The target is dienelactone hydrolase from Xanthomonas arboricola pv. pruni, or possibly one domain of it. The site consists of a β-strand available for backbone pairing, a neighboring helix with exposed hydrophobic side chains, and the surrounding loops.

Target sequence: MGHWTTLDTPDGQVAAWHATPTSSPRGGLVVIQEIFGVNEHIRAVADDYAARGYEVLAPAFFDLEEKDVQLPYDQESLQRGLALANAVGLERAVEVVKSAATLLGRAGKVGTVGYCWGGSVALLSAIRLGLPSVSYYGGRNTQLLDETPKRR

Starting binder, a 92-residue miniprotein: DEIIRLVMNALRRMLKDLGFEDISDPSDPEDVAYFWDGERGRYVEIEHYEEDGVEYVDIYLYIVHPGQTDPDDFEFLAVVHMRVTEVPMFVN

A model of the two together, with the target as the first chain:
């Protein structure tokens, strides 16, 4: 299962949840948090992808502004999470993704999967960095990175 | 439908701000849109649809390699899957 580690980025050091597969990895995956941090839900998503054969990093993007933030899913936390996400900004978030993807290059091809705010980061990472990416809004977290069925 | 049109227009605006050119034909259905970025070699398709009573929008991003002109040959890069109700938050 996963464990906490540290990821160095150009904008600072952030914690990251690191989950490894039991066998040779099928590739690397950056799991990108919602506005609530790398909480129990995001860690479970990361562990599930590792069980499917990916080497996974889920960076704690908020560490660039405030360390060790994990928020419950409630309305008070939503406003705090939005403020933190905006303070980090998409440009620094993409740099964190780039740092994580570089380290995961040892596992083969690297992609991203992002949830809500993390979905916006994932799309921008695909545009700017050329990383294969999947974005989900609304808490749909069981789908695979494999090719989508809808192509035109 | 007016809701679909508003959602698609918000997504068109977002992609335009990211540097994409809207290459959709006015005769295309309102629930699809197509975009191009020649500087980066990128192609985007947006599709609205309903599944099990829920309305979704998918955004597909592809790499266009030099010399490619047939979308069937483009290399898939990314997909965004979201409910229509989430588009305002996504584009902001």

At the start, the binder's fourth strand pairs with target residues Ser133 to Tyr137, while its side chains reach Leu123, Ala126 and Ile127 on the target helix. Below, residues numbered above 92 belong to the target and the rest to the binder. Every structure, gain, loss and neutral result here is computed rather than measured. Each trial is made from, and compared with, the best design so far, called the reference.

## Trial 1: Position 18

Q: Binder Leu18, in the first helix, only grazes target Leu124 and Ile127. What happens on changing leucine 18 to serine?

A: The change is expected to help and enters the reference. Ser18 makes no lasting target contact, but the binder shifts: Phe76 meets Pro132, while Leu61 leaves Ala126 and Ile127. These contacts do not readily explain the gain.

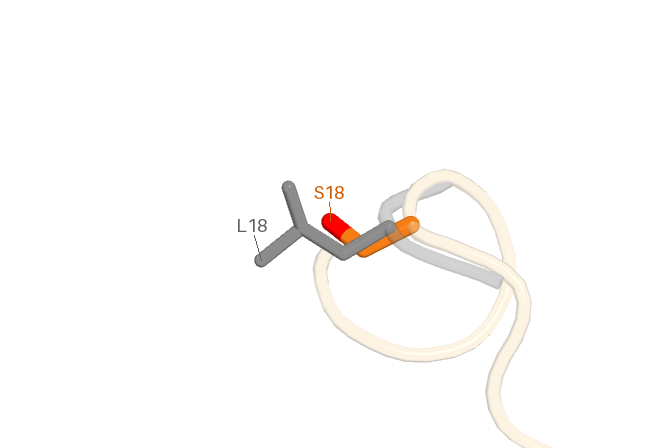
Leucine 18 to serine, with the old binder overlaid on the new pose; old side chains are gray, new ones orange and target residues blue, though none is near enough to appear here. Throughout, dashed lines are the polar contacts of just the one model drawn; only those that persist from model to model count as bonds in the text.

## Trial 2: Positions 15 and 76

Q: Binder Leu15, in the first helix, has no stable target contact, and Phe76, on the fourth strand, rests against Pro132. What follows from changing leucine 15 to tyrosine and phenylalanine 76 to leucine?

A: This design is predicted to bind much more tightly and becomes the reference. The binder repositions, with Tyr15 against Ile127, Leu76 against Pro149, and Met14 against Leu123 and Ile127. Better burial of the target's hydrophobic helix is a plausible reason, though neither change can be credited alone.

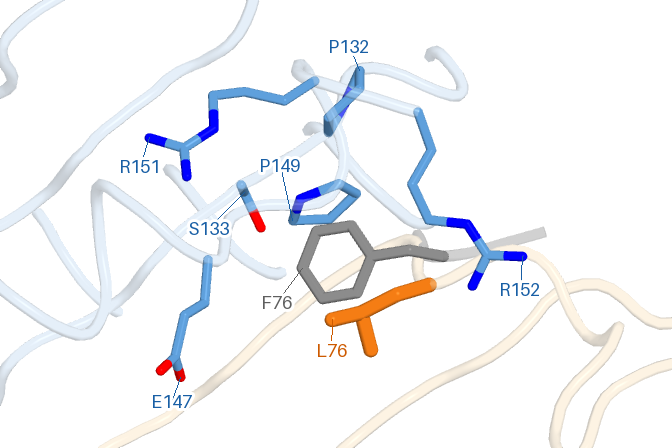
Phenylalanine 76 to leucine, near target Pro132, Pro149 and Arg151.

## Trial 3: Position 61

Q: Binder Leu61, on the third strand, now just brushes Ile127. How does changing leucine 61 to isoleucine fare?

A: It underperforms in silico by a wide margin, so the reference stands. Ile61 hardly reaches Leu123, and binder Met14 and Tyr15 lose their hold on the target helix. Branching closer to the backbone may disturb the packing that positions the binder's first helix.

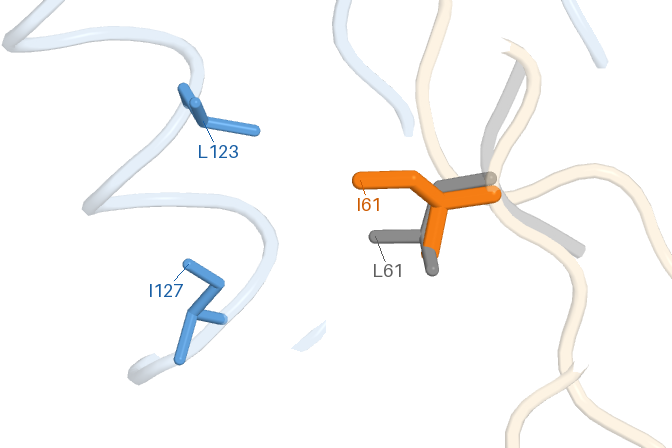
Leucine 61 to isoleucine, with target Leu123 and Ile127.

## Trial 4: Positions 76 and 90

Q: Binder Leu76 contacts Pro149, and Phe90, in the second helix, lies against Leu123 and Tyr137. What if we change leucine 76 to phenylalanine and phenylalanine 90 to tyrosine?

A: The pair is predicted to be strongly deleterious and is dropped. In a shifted pose, Phe76 meets Pro132 and Lys150, Tyr90 keeps only Tyr137, and Met14 and Tyr15 leave the target helix. Extra bulk at 76 or a hydroxyl near nonpolar Leu123 could be responsible.

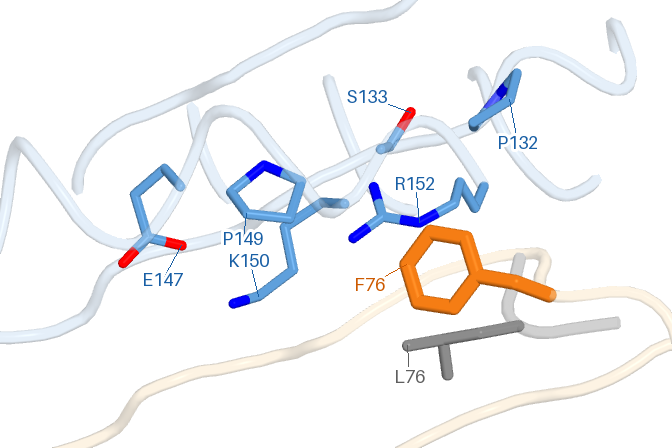
Leucine 76 to phenylalanine, near target Pro132, Pro149 and Lys150.

## Trial 5: Position 75

Q: Binder Glu75, on the fourth strand, has no consistent partner on the target. What does changing glutamate 75 to isoleucine do?

A: It is expected to hurt badly, and Glu75 stays. The binder can no longer be placed reliably on the target. Direct contacts offer no explanation, though a hydrophobic group may be unsuited to what is perhaps a water-facing position.

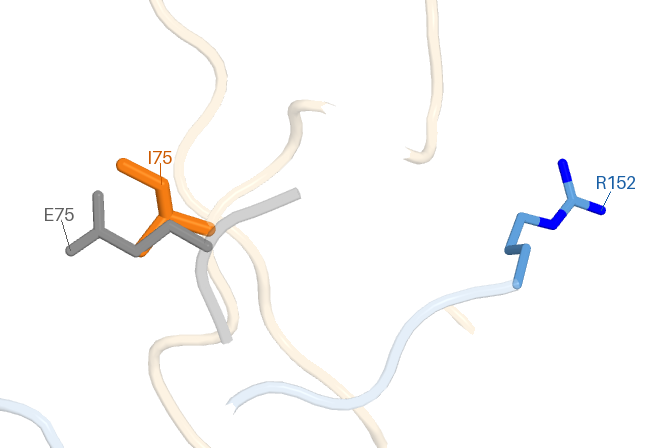
Glutamate 75 to isoleucine, with target Arg152.

## Trial 6: Positions 82 and 89

Q: Binder Met82, on the fourth strand, and Met89, in the second helix, both touch Tyr137, and Met89 also reaches Cys116. What comes of changing methionine 82 to valine and methionine 89 to tyrosine?

A: The variant is predicted to bind far more weakly and is set aside. No dependable binding arrangement emerges. Flexible methionines may fit around the target's ring in a way that short valine or rigid tyrosine cannot.

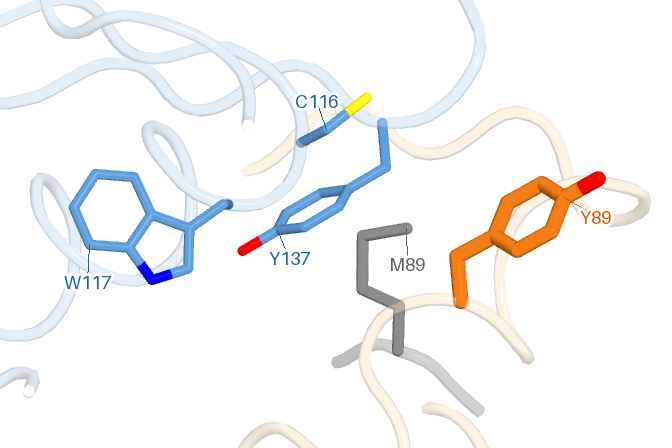
Methionine 89 to tyrosine, with target Cys116, Trp117 and Tyr137.

## Trial 7: Positions 15 and 73

Q: Binder Tyr15 leans on Ile127, and the backbone of loop residue Asp73 hydrogen-bonds to Arg152. What is the effect of changing tyrosine 15 to leucine and aspartate 73 to glutamate?

A: The design greatly underperforms in silico, and neither change is kept. Leu15 scarcely reaches Ile127, Glu73 holds no regular contact, and the binder shifts, with Phe20 meeting Ile127 as Met14 leaves it. This fits a useful role for the tyrosine ring, although the loop change may contribute too.

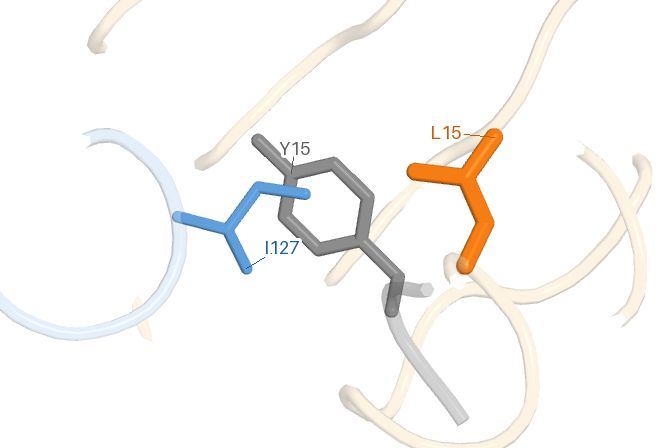
Tyrosine 15 to leucine, with target Ile127.

## Trial 8: Position 86

Q: Binder Glu86, in the second helix, lies against Tyr137. How does the design respond to changing glutamate 86 to phenylalanine?

A: The change is predicted to be highly deleterious and is rejected. The binder's placement becomes uncertain. Glutamate may offer its methylene groups to the target ring while keeping its charged tip in water, a dual role that phenylalanine cannot fill.

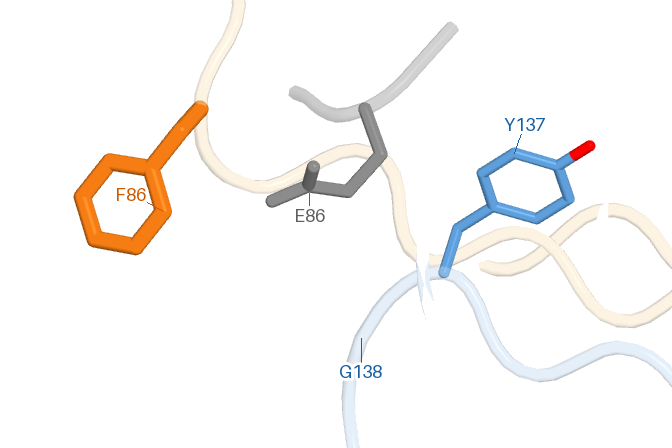
Glutamate 86 to phenylalanine, overlaid on the reference pose beside target Tyr137 and Gly138.

## Trial 9: Positions 76 and 77

Q: Binder Leu76 touches Pro149, while Leu77 contacts Ala126 and Gly130 and pairs its backbone with Ser133. What about changing leucine 76 to tyrosine and leucine 77 to isoleucine?

A: Together they are expected to hurt severely, so both leucines remain. The modelled complex is too uncertain for contacts to be read. As in trial 4, a ring at 76 may fit poorly, but isoleucine's different shape could also matter.

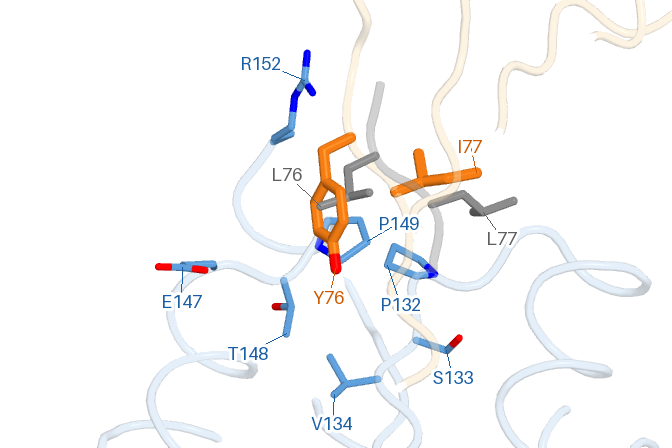
Leucine 76 to tyrosine and leucine 77 to isoleucine, overlaid on the reference pose near target Pro132, Ser133 and Pro149.

## Trial 10: Position 79

Q: Binder Val79, midway along the fourth strand, forms backbone hydrogen bonds with Ser133 and Ser135. What results from changing valine 79 to leucine?

A: The design is predicted to bind much more weakly, and valine is retained. No trustworthy pose is found. Leucine has the same backbone groups, but β-branched valine favors a strand more strongly and may keep those groups aligned.

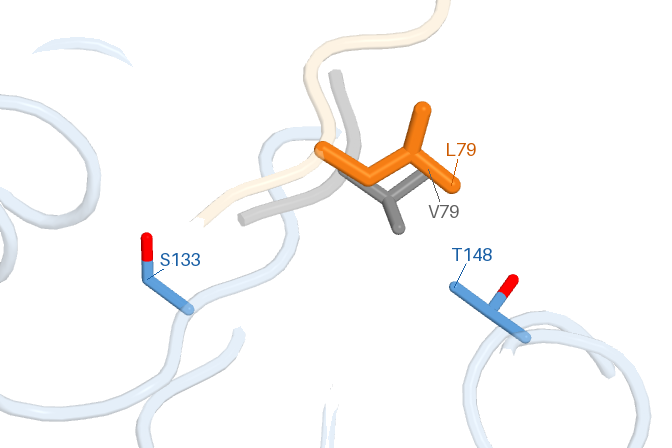
Valine 79 to leucine, with target Ser133 and Thr148.

## Trial 11: Positions 77 and 78

Q: Binder Leu77 sits against Ala126 and Gly130, and its neighbor Ala78 lightly touches Leu123, Ala126, Ser133 and Pro149. What happens on changing leucine 77 to isoleucine and alanine 78 to histidine?

A: The pair underperforms heavily in silico and is discarded. Ile77 adds contacts with Leu131 and Pro132, while His78 presses on Leu123, Ala126 and Ser133 and hydrogen-bonds to Ser135. However, Met14 and Tyr15 lose the target helix. Added bulk on the strand may win local contacts while holding the binder's first helix away.

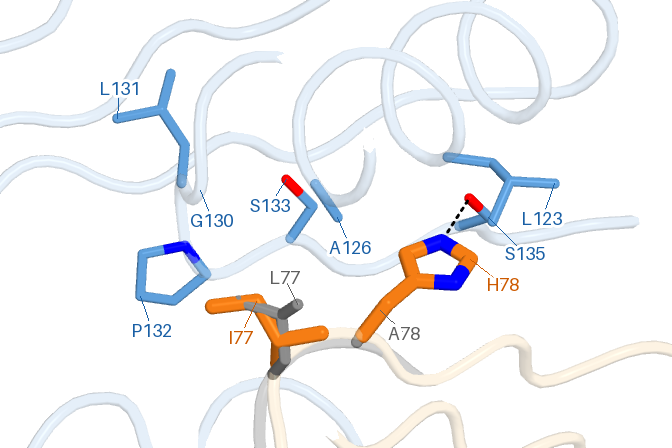
Leucine 77 to isoleucine and alanine 78 to histidine, among target Leu123, Ala126, Pro132, Ser133 and Ser135.

## Trial 12: Position 41

Q: Binder Gly41, on the second strand, makes no sustained target contact. What does changing glycine 41 to isoleucine bring?

A: It is predicted to be strongly beneficial and joins the reference. Ile41 has no steady target partner either, but binder Ser18 now hydrogen-bonds to Arg128, Phe20 meets Ile127, and Lys16 no longer sits near the like-charged Arg128. The effect is probably indirect: replacing flexible glycine with a strand-favoring residue may steady the fold.

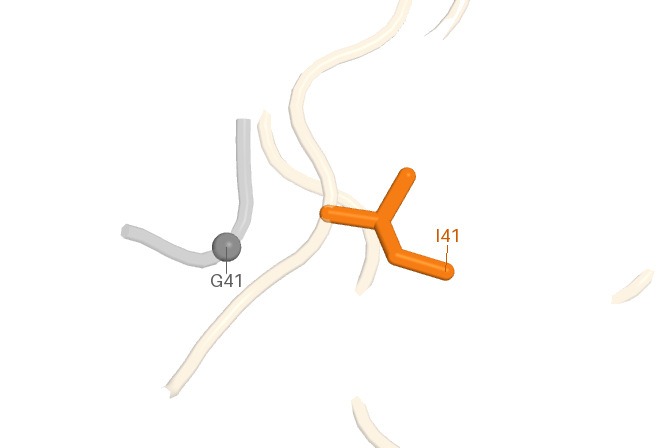
Glycine 41 to isoleucine, with the old binder overlaid on the new pose and no target residue near enough to show.

## Trial 13: Position 17

Q: Binder Asp17, in the first helix, skims Arg128. How does changing aspartate 17 to glutamine turn out?

A: It is predicted to be about neutral, leaving the reference as it is. Gln17 touches Arg128 just as lightly, suggesting that a negative charge here contributes little.

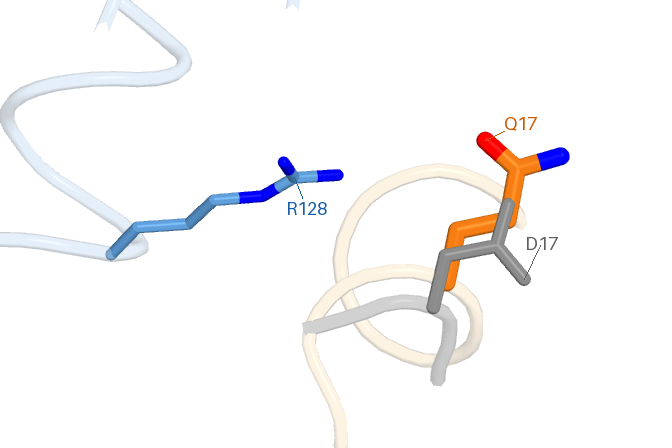
Aspartate 17 to glutamine, with target Arg128.

## Trial 14: Position 21

Q: Binder Glu21 lies in a loop, without a persistent target contact. What follows from changing glutamate 21 to alanine?

A: The change is expected to make little difference and is not adopted. Ala21 does not engage the target either, so this side chain probably lies outside the interface.

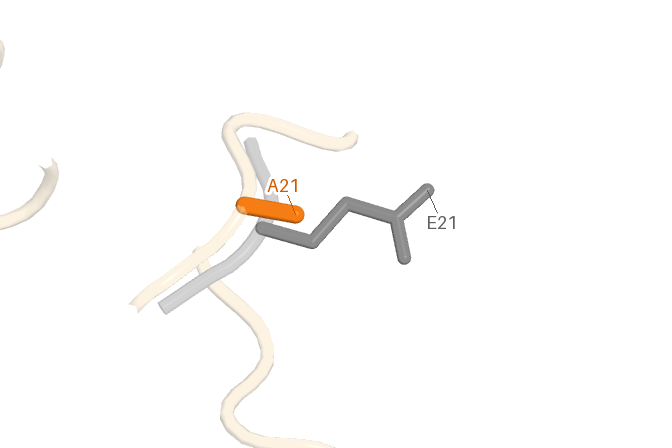
Glutamate 21 to alanine, with no target residue close enough to draw.

## Trial 15: Position 90

Q: Binder Phe90 bridges Leu123 and Tyr137. What is the effect of changing phenylalanine 90 to valine?

A: Much weaker binding is predicted, so Phe90 stays. Val90 only grazes Ser120 and Tyr137, and as the binder shifts, Leu77 loses Ala126 and Glu86 loses Tyr137. Valine seems too short to span the target's helix and strand.

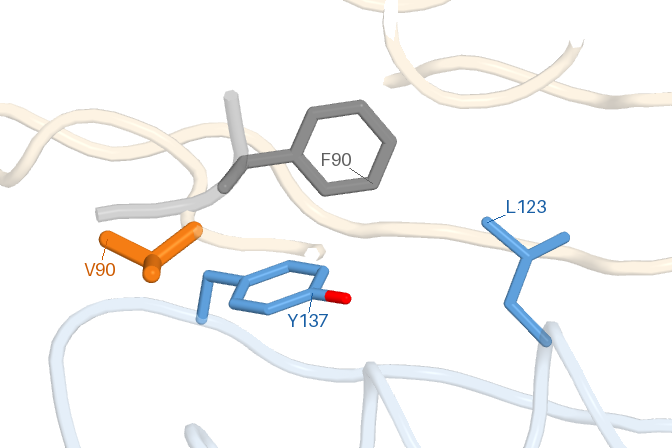
Phenylalanine 90 to valine, with target Leu123 and Tyr137.

## What the predictions favor

The best design far outperforms the start in silico. It carries leucine 15 to tyrosine, leucine 18 to serine, glycine 41 to isoleucine and phenylalanine 76 to leucine.

Final sequence: DEIIRLVMNALRRMYKDSGFEDISDPSDPEDVAYFWDGERIRYVEIEHYEEDGVEYVDIYLYIVHPGQTDPDDFELLAVVHMRVTEVPMFVN

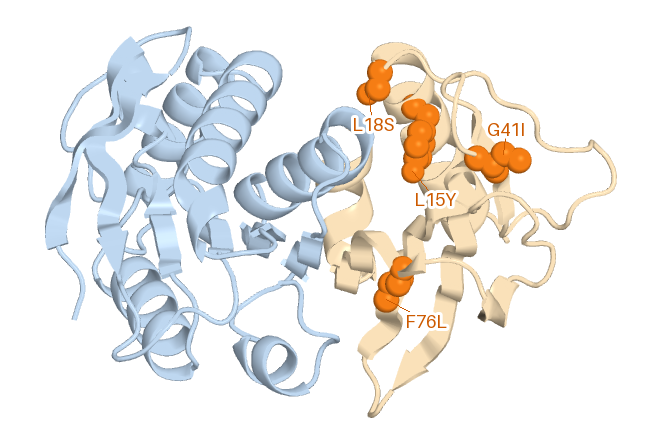
The final complex, with the target pale blue, the binder pale orange and side chains that differ from the start as orange spheres.

The predictions favor a binder strand whose backbone at positions 77, 79, 81 and 83 pairs with target Ser133, Ser135 and Tyr137, with leucines at 76 and 77, small alanine at 78 and β-branched valine at 79. Binder Met14, Tyr15 and Phe20 cover target Ile127, while polar Ser18 bonds to Arg128. Binder Met82, Glu86, Met89 and Phe90 surround target Tyr137, with the large nonpolar ring at 90 also reaching Leu123. Away from direct contact, isoleucine at 41 and glutamate at 75 are preferred.

The predictions disfavor isoleucine at 61 or 75, leucine at 79, phenylalanine at 86 and valine at 90. Rings at 76 or 78 also look unfavorable, though they were introduced only alongside other changes. More broadly, the predictions warn against gaining contacts along the strand at the cost of covering the target's hydrophobic helix.